# Side-chain changes in a minibinder against a YbhB/YbcL family protein

The target was a YbhB/YbcL family Raf kinase inhibitor-like protein from Actinomadura, or possibly one domain of it.

Target sequence: MDQMTLSSPAFTDGGPIPVTHSHASGDISPELRWSGVPAACRELALSCEDPDAPGGTFVHWMLAGISPDRLRLAAGEERPQIARGRNDFGSLGYGGPEPPAGDPPHRYVFTLYALRWPSGLTSGFSMDDMRTTLTDKVLTTAALVGTYSR

Starting binder sequence: MTFLEILIRAAAARDRALRREMRRLGLKPRKLPSPEYVDKMYEGKIENIENSKDLSPEEKEKRIRHMRRLLDKNRRLLRRAQRKLREREAAQ

However plausible they seem, all structures and binding effects described here were computed, not measured.

## Trial 1: Met22 and His66

The variant with glutamine in place of the binder's Met22 and serine in place of its His66 was predicted to be far less able to bind the target than the starting design. Met22, in the first helix, had rested against the target's Pro51. His66, in the third, had hydrogen-bonded to the backbone of the target's Asp88 and lain against Phe89 and Gly90. The variant could not be placed reliably, so its contacts were unknown, and neither change could be blamed alone. Both were dropped.

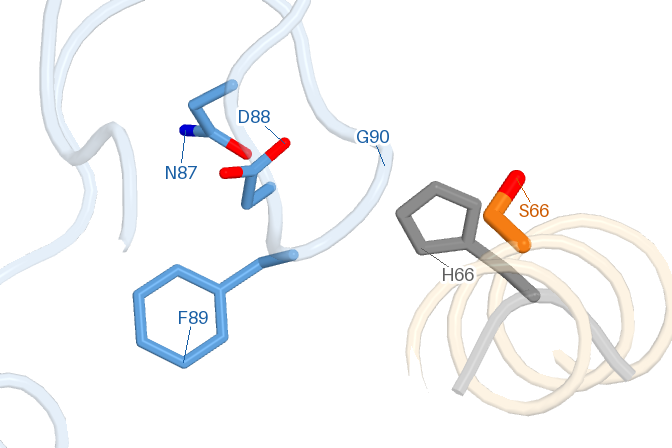
Serine in place of His66 near the target's Asp88, Phe89 and Gly90, with the old side chain gray, the new one orange and target residues blue. Only one of the repeated predictions is pictured each time, with dashes for its possible hydrogen bonds; the text goes by what most predictions agree on, which may be fewer bonds.

## Trial 2: Leu70

Grafting valine in place of Leu70 onto the starting design loosened its predicted grip. From the third helix, leucine had leaned on the target's Asp88. Valine is shorter and less suited to a helix, so it may have lost reach or unsettled the fold, though no trustworthy model of the complex emerged to show this. Leu70 stayed.

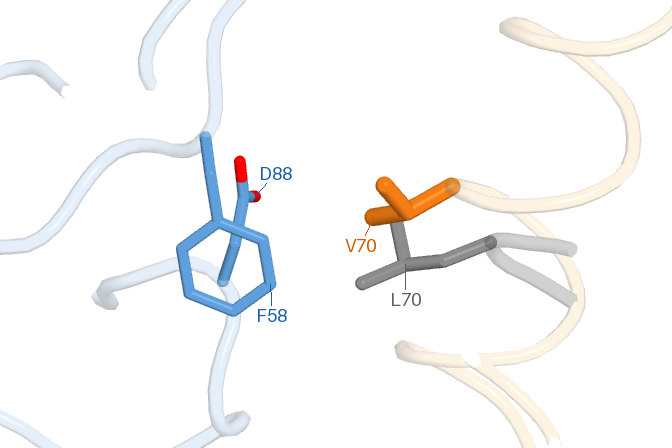
Valine in place of Leu70, with the target's Phe58 and Asp88.

## Trial 3: Tyr42 and Leu70

Put simply, phenylalanine in place of Tyr42 and tyrosine in place of Leu70 made the binder stick much less tightly in the prediction. Tyr42, in the second helix, had met the target's Phe58, and Leu70 its Asp88. One change removed a hydroxyl while the other added a bulky ring. With the variant's position uncertain, their effects could not be separated, and neither was kept.

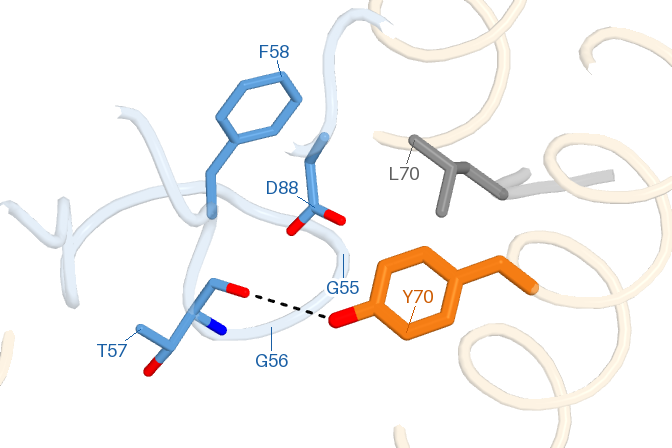
Tyrosine in place of Leu70, with the target's Gly55 to Phe58 and Asp88.

## Trial 4: Ala17

The variant with leucine in place of Ala17 was thought to be better able to bind the target. Alanine, in the first helix, had made no lasting contact, whereas leucine reached the target's Leu134. Burying more nonpolar surface probably outweighed the contact lost between the binder's Glu21 and the target's Ala143. This became the best design so far.

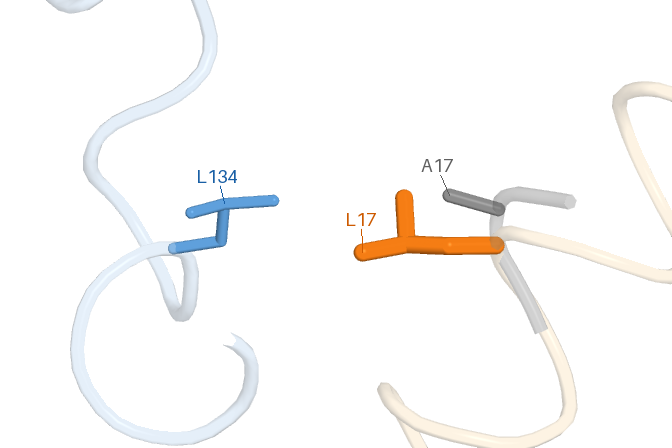
Leucine in place of Ala17, with the target's Leu134.

## Trial 5: Arg14 and Pro29

Adding tryptophan in place of Arg14 and glutamate in place of Pro29 to the best design so far greatly weakened its modelled hold. Arg14, in the first helix, had formed a salt bridge with the target's Asp128 and lain against Arg131 despite their shared charge. Pro29, in the following loop, had only grazed the target's Arg107. Losing the salt bridge or the proline's stiffness could have mattered, but the variant had no dependable placement to examine. Both changes were discarded.

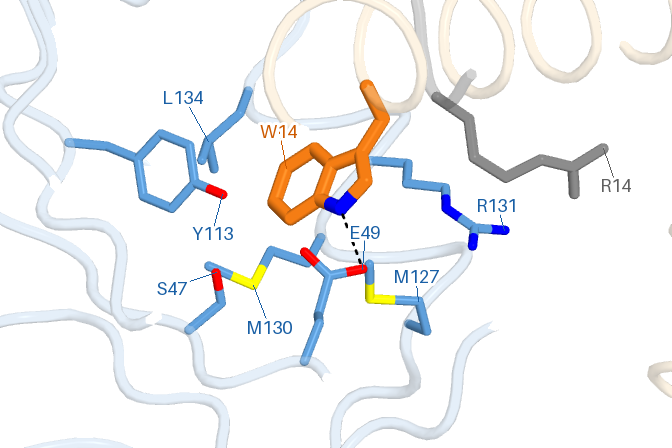
Tryptophan in place of Arg14, with target residues including Glu49, Tyr113, Met127, Met130 and Arg131.

## Trial 6: Asp15

With asparagine in place of Asp15, the binder was expected to stick far more tightly. This first-helix aspartate had no stable contact in the best design so far, and in the starting design it had sat near the target's Glu49, another negative charge. Asparagine settled against the target's Thr57. It has nearly the same shape but no charge, so it probably eased repulsion and cost less to bury. It joined Leu17 in the new best design so far.

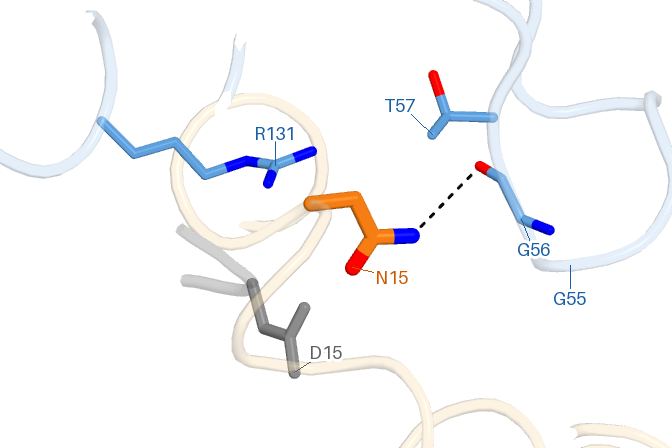
Asparagine in place of Asp15, with the target's Gly55, Gly56, Thr57 and Arg131.

## Trial 7: Arg14

The variant with methionine in place of Arg14 was predicted to be much less able to bind. In the best design so far, Arg14 had a backbone hydrogen bond with the target's Arg131, which methionine merely brushed. Farther away, the binder's Lys40 lost its contact with the target's Pro100 and its salt bridge to Asp103. Methionine has the same backbone atoms, so the arginine side chain may have helped seat the whole binder. That would also fit the tryptophan result in trial 5. Arg14 was retained.

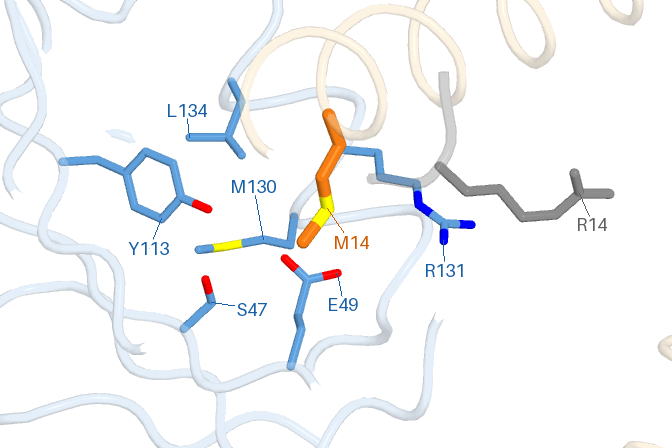
Methionine in place of Arg14, the old binder laid onto the new pose, with target residues including Glu49, Tyr113, Met130 and Arg131.

## Trial 8: Ala13 and Met41

Grafting glycine in place of Ala13 and phenylalanine in place of Met41 onto the best design so far improved its computed grip. In the first helix, Ala13 had hardly reached the target's Arg131, while glycine made a backbone hydrogen bond to it, perhaps by allowing a closer approach. In the second helix, Phe41 kept methionine's contacts with the target's Ala53, Pro54, Phe58 and Pro100 and added His106. An aromatic ring plausibly suited this ring-rich patch, but either change might have supplied the gain. Both were carried forward, along with Asn15 and Leu17.

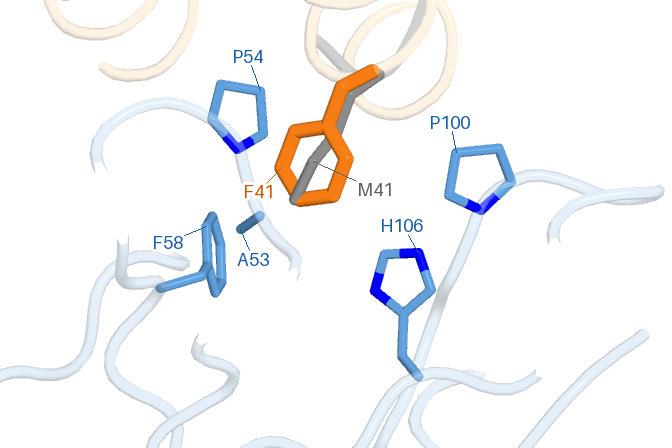
Phenylalanine in place of Met41, with the target's Ala53, Pro54, Phe58, Pro100 and His106.

## Trial 9: Lys28

In short, glutamate in place of Lys28 left the binder predicted to stick about as before. This loop residue hydrogen-bonded to the target's Arg107 through its backbone in both versions, which probably explained why reversing the charge mattered so little. The binder's Leu18 lost touch with the target's Thr57 at no evident cost. The change was not adopted.

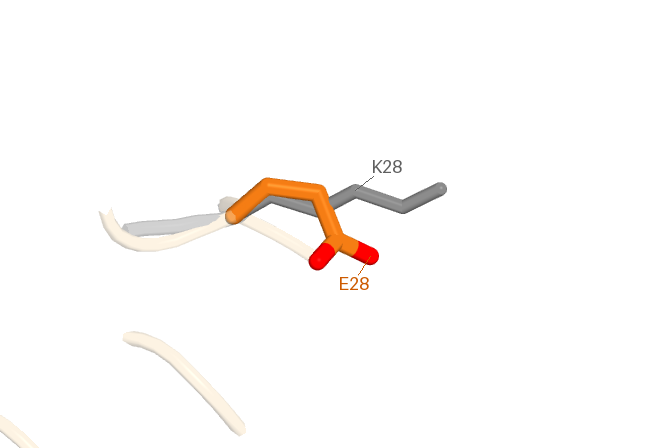
Glutamate in place of Lys28, with no target residue near enough to be drawn.

## Trial 10: His66

The variant with serine in place of His66 was thought to be about as able to bind as the best design so far. Histidine had hydrogen-bonded to the backbone of the target's Asp88 and touched Gly90, while serine held no regular contact. The binder's Asn15 also lost a hydrogen bond to the backbone of the target's Gly55. These interactions seemed dispensable here. That cast suspicion on Gln22 in trial 1, although the binder had changed since then. His66 remained.

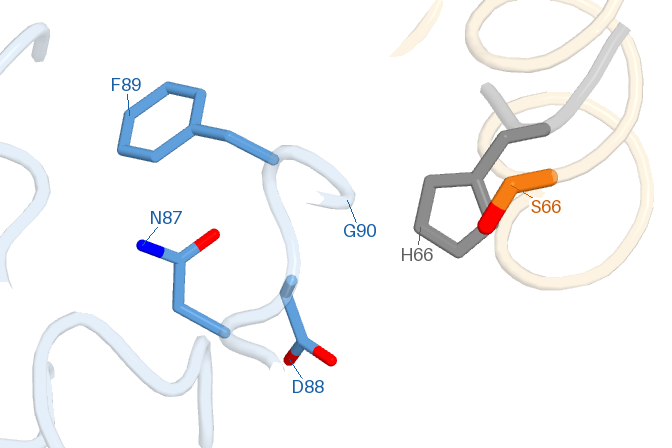
Serine in place of His66, with the target's Asn87, Asp88, Phe89 and Gly90.

## Trial 11: Arg30 and Met67

Putting asparagine in place of Arg30 and tryptophan in place of Met67 sharply loosened the predicted grip. From the binder's loop, Arg30 had lain along the target's Asp52, formed a salt bridge with it and hydrogen-bonded to the backbone of Pro105, despite the like-charged Arg107 nearby. Met67, in the third helix, had touched the target's Phe89. Asparagine lacked arginine's reach and charge, and tryptophan may have been too large, but no credible arrangement emerged to distinguish these explanations. Neither change was kept.

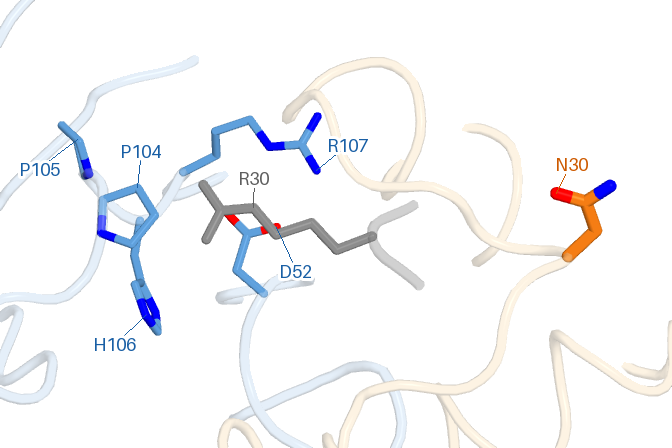
Asparagine in place of Arg30, the variant laid onto the earlier design's pose, with the target's Asp52 and Pro104 to Arg107.

## Trial 12: Met67

With threonine in place of Met67, the binder was expected to stick much as before. The shorter side chain gave up methionine's contact with the target's Phe89 and found no steady replacement. Elsewhere, the binder's Asn15 gained a contact with the target's Gly56, while its Leu17 lost one with the target's Met127. Touching Phe89 from this position apparently contributed little. The best design so far stood.

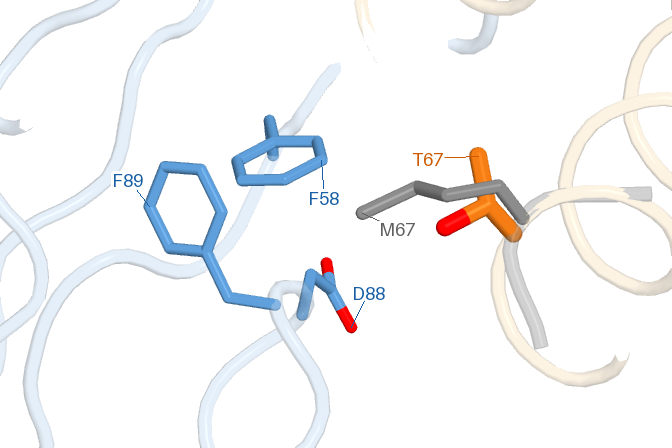
Threonine in place of Met67, with the target's Phe58, Asp88 and Phe89.

## Trial 13: Met22

The variant with tyrosine in place of Met22 was predicted to be less able to bind. Methionine had fitted against the target's Pro51, whereas tyrosine only skimmed Pro51 and Val109, and the binder shifted. The binder's Gly13 lost its hydrogen bond to the target's Arg131, Arg14 its salt bridge to the target's Asp88, and Asn15 its hydrogen bond to the target's Gly55. The site seemed to prefer a flexible, nonpolar side chain, which would also fit the glutamine result in trial 1. Met22 stayed.

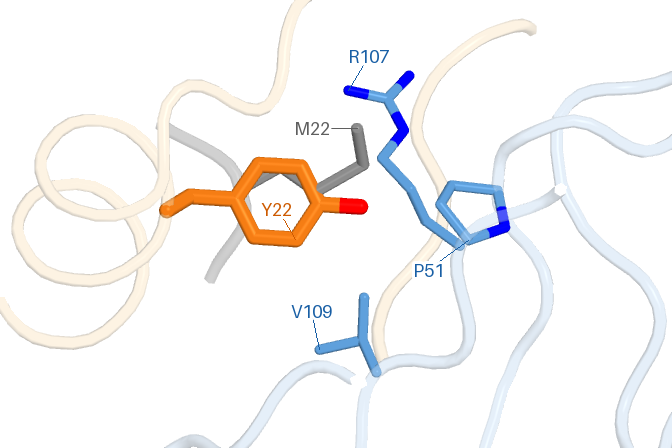
Tyrosine in place of Met22, with the target's Pro51, Arg107 and Val109.

## Trial 14: Arg30

Grafting lysine in place of Arg30 onto the best design so far left its modelled grip essentially unchanged. Lysine still lay against the target's Asp52, without the salt bridge or the hydrogen bond to Pro105, but also without the close approach to the positive Arg107. The binder's Arg16 lost contact with the target's Arg131 as well. Lost attraction and relieved repulsion may have roughly cancelled. Arg30 was retained.

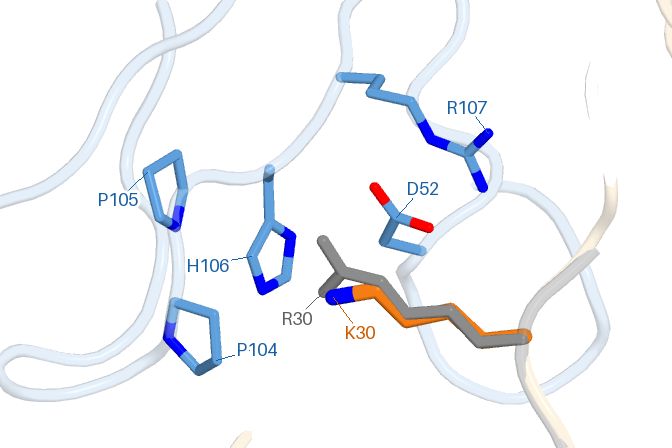
Lysine in place of Arg30, with the target's Asp52 and Pro104 to Arg107.

## Trial 15: Arg16 and Arg30

Put simply, tyrosine in place of Arg16 and methionine in place of Arg30 made the binder stick far less tightly in the computation. Arg16, in the first helix, had rested on the target's like-charged Arg131, and Arg30 had paired with its Asp52. The variant's placement was too uncertain to interpret. As in trial 11, position 30 had lost its charge, which suggested that the charge mattered, but each time a second change clouded the comparison. Both changes were dropped.

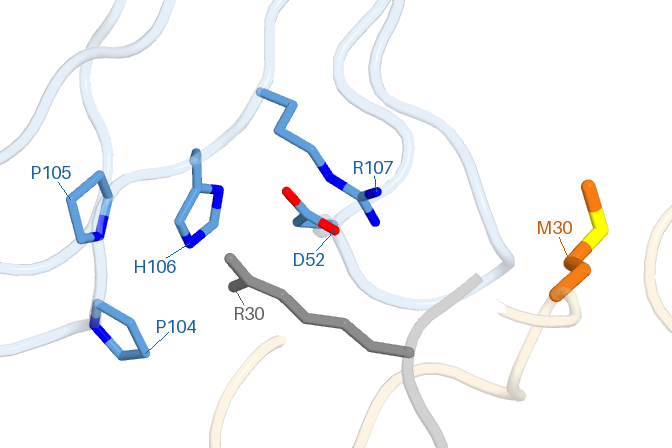
Methionine in place of Arg30, the variant laid onto the earlier design's pose, with the target's Asp52 and Pro104 to Arg107.

## Trial 16: Pro33 and Phe41

The variant with glutamate in place of both Pro33 and Phe41 was thought to be far less able to bind. Pro33, in the binder's loop, had made only glancing contact with the target's Pro54, while Phe41 had nestled among Ala53, Pro54, Phe58, Pro100 and His106. A charge in that largely nonpolar patch was the likelier cause, but this remained a guess without a reliable model or separate tests. Neither change was carried forward.

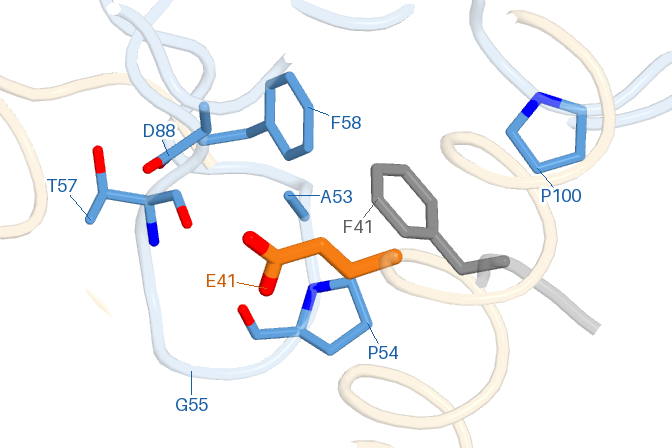
Glutamate in place of Phe41, the variant laid onto the earlier design's pose, with target residues including Ala53, Pro54, Phe58 and Pro100.

## Trial 17: Lys40 and Lys45

Introducing arginine in place of Lys40 and phenylalanine in place of Lys45, both in the second helix, left the predicted grip about the same. Arg40 preserved the salt bridge to the target's Asp103. Lys45 had touched the target's Phe58 and held Glu98 through a salt bridge and a hydrogen bond to its backbone; phenylalanine instead pressed against Phe58, Phe89 and Glu98.

Elsewhere, the binder's Arg14 gained contact with the target's Met127 as Leu17 lost it. The binder's Asn15 and Asn74 also let go of the target's Gly55 and Pro54, respectively. New packing may have offset the losses, and the pair was not adopted.

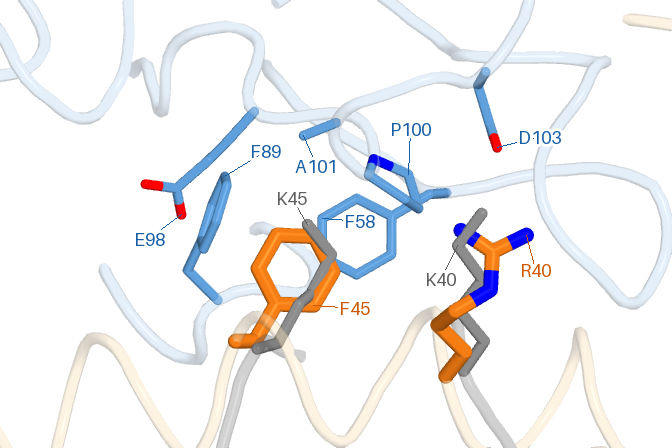
Phenylalanine in place of Lys45 and arginine in place of Lys40, with target residues including Phe58, Phe89, Glu98 and Asp103.

## The resulting design

The best design overall came from trial 8 and carried Gly13, Asn15, Leu17 and Phe41. It was predicted to bind far better than the starting design, and its interface was modelled with confidence.

Final binder sequence: MTFLEILIRAAAGRNRLLRREMRRLGLKPRKLPSPEYVDKFYEGKIENIENSKDLSPEEKEKRIRHMRRLLDKNRRLLRRAQRKLREREAAQ

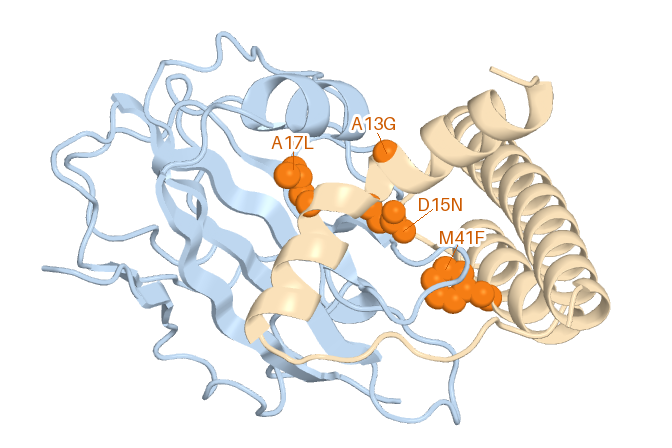
The whole final complex, with the target pale blue, the binder pale orange and the side chains that differ from the start as orange spheres.

## What this target wants from a binder

Along the binder's first helix, the predictions favored neutral asparagine over aspartate at position 15, beside the target's Gly55 and Thr57. They favored leucine at 17, which in the final model lay against the target's Tyr113, Met127, Met130 and Arg131. Arginine was preferred at 14, although its partner varied between models, and methionine at 22, against the target's Pro51.

In the second helix, the predictions favored a large nonpolar side chain at 41, facing the target's Pro54, Phe58 and Pro100, though phenylalanine's benefit was never separated from that of Gly13. The binder's Tyr37 and Tyr42 also lined this patch, but neither was tested alone. A long, positive side chain appeared to suit position 30, beside the target's Asp52, and position 40, beside its Asp103. In the third helix, leucine was preferred at 70, while positions 66 and 67 tolerated small polar residues. Position 28 accepted a reversed charge, and 45 accepted phenylalanine alongside Arg40.

The predictions argued against an acid at 15, methionine at 14, tyrosine at 22 and valine at 70. More tentatively, since the evidence came from paired changes, they discouraged removing the charge at 30 or burying one at 41.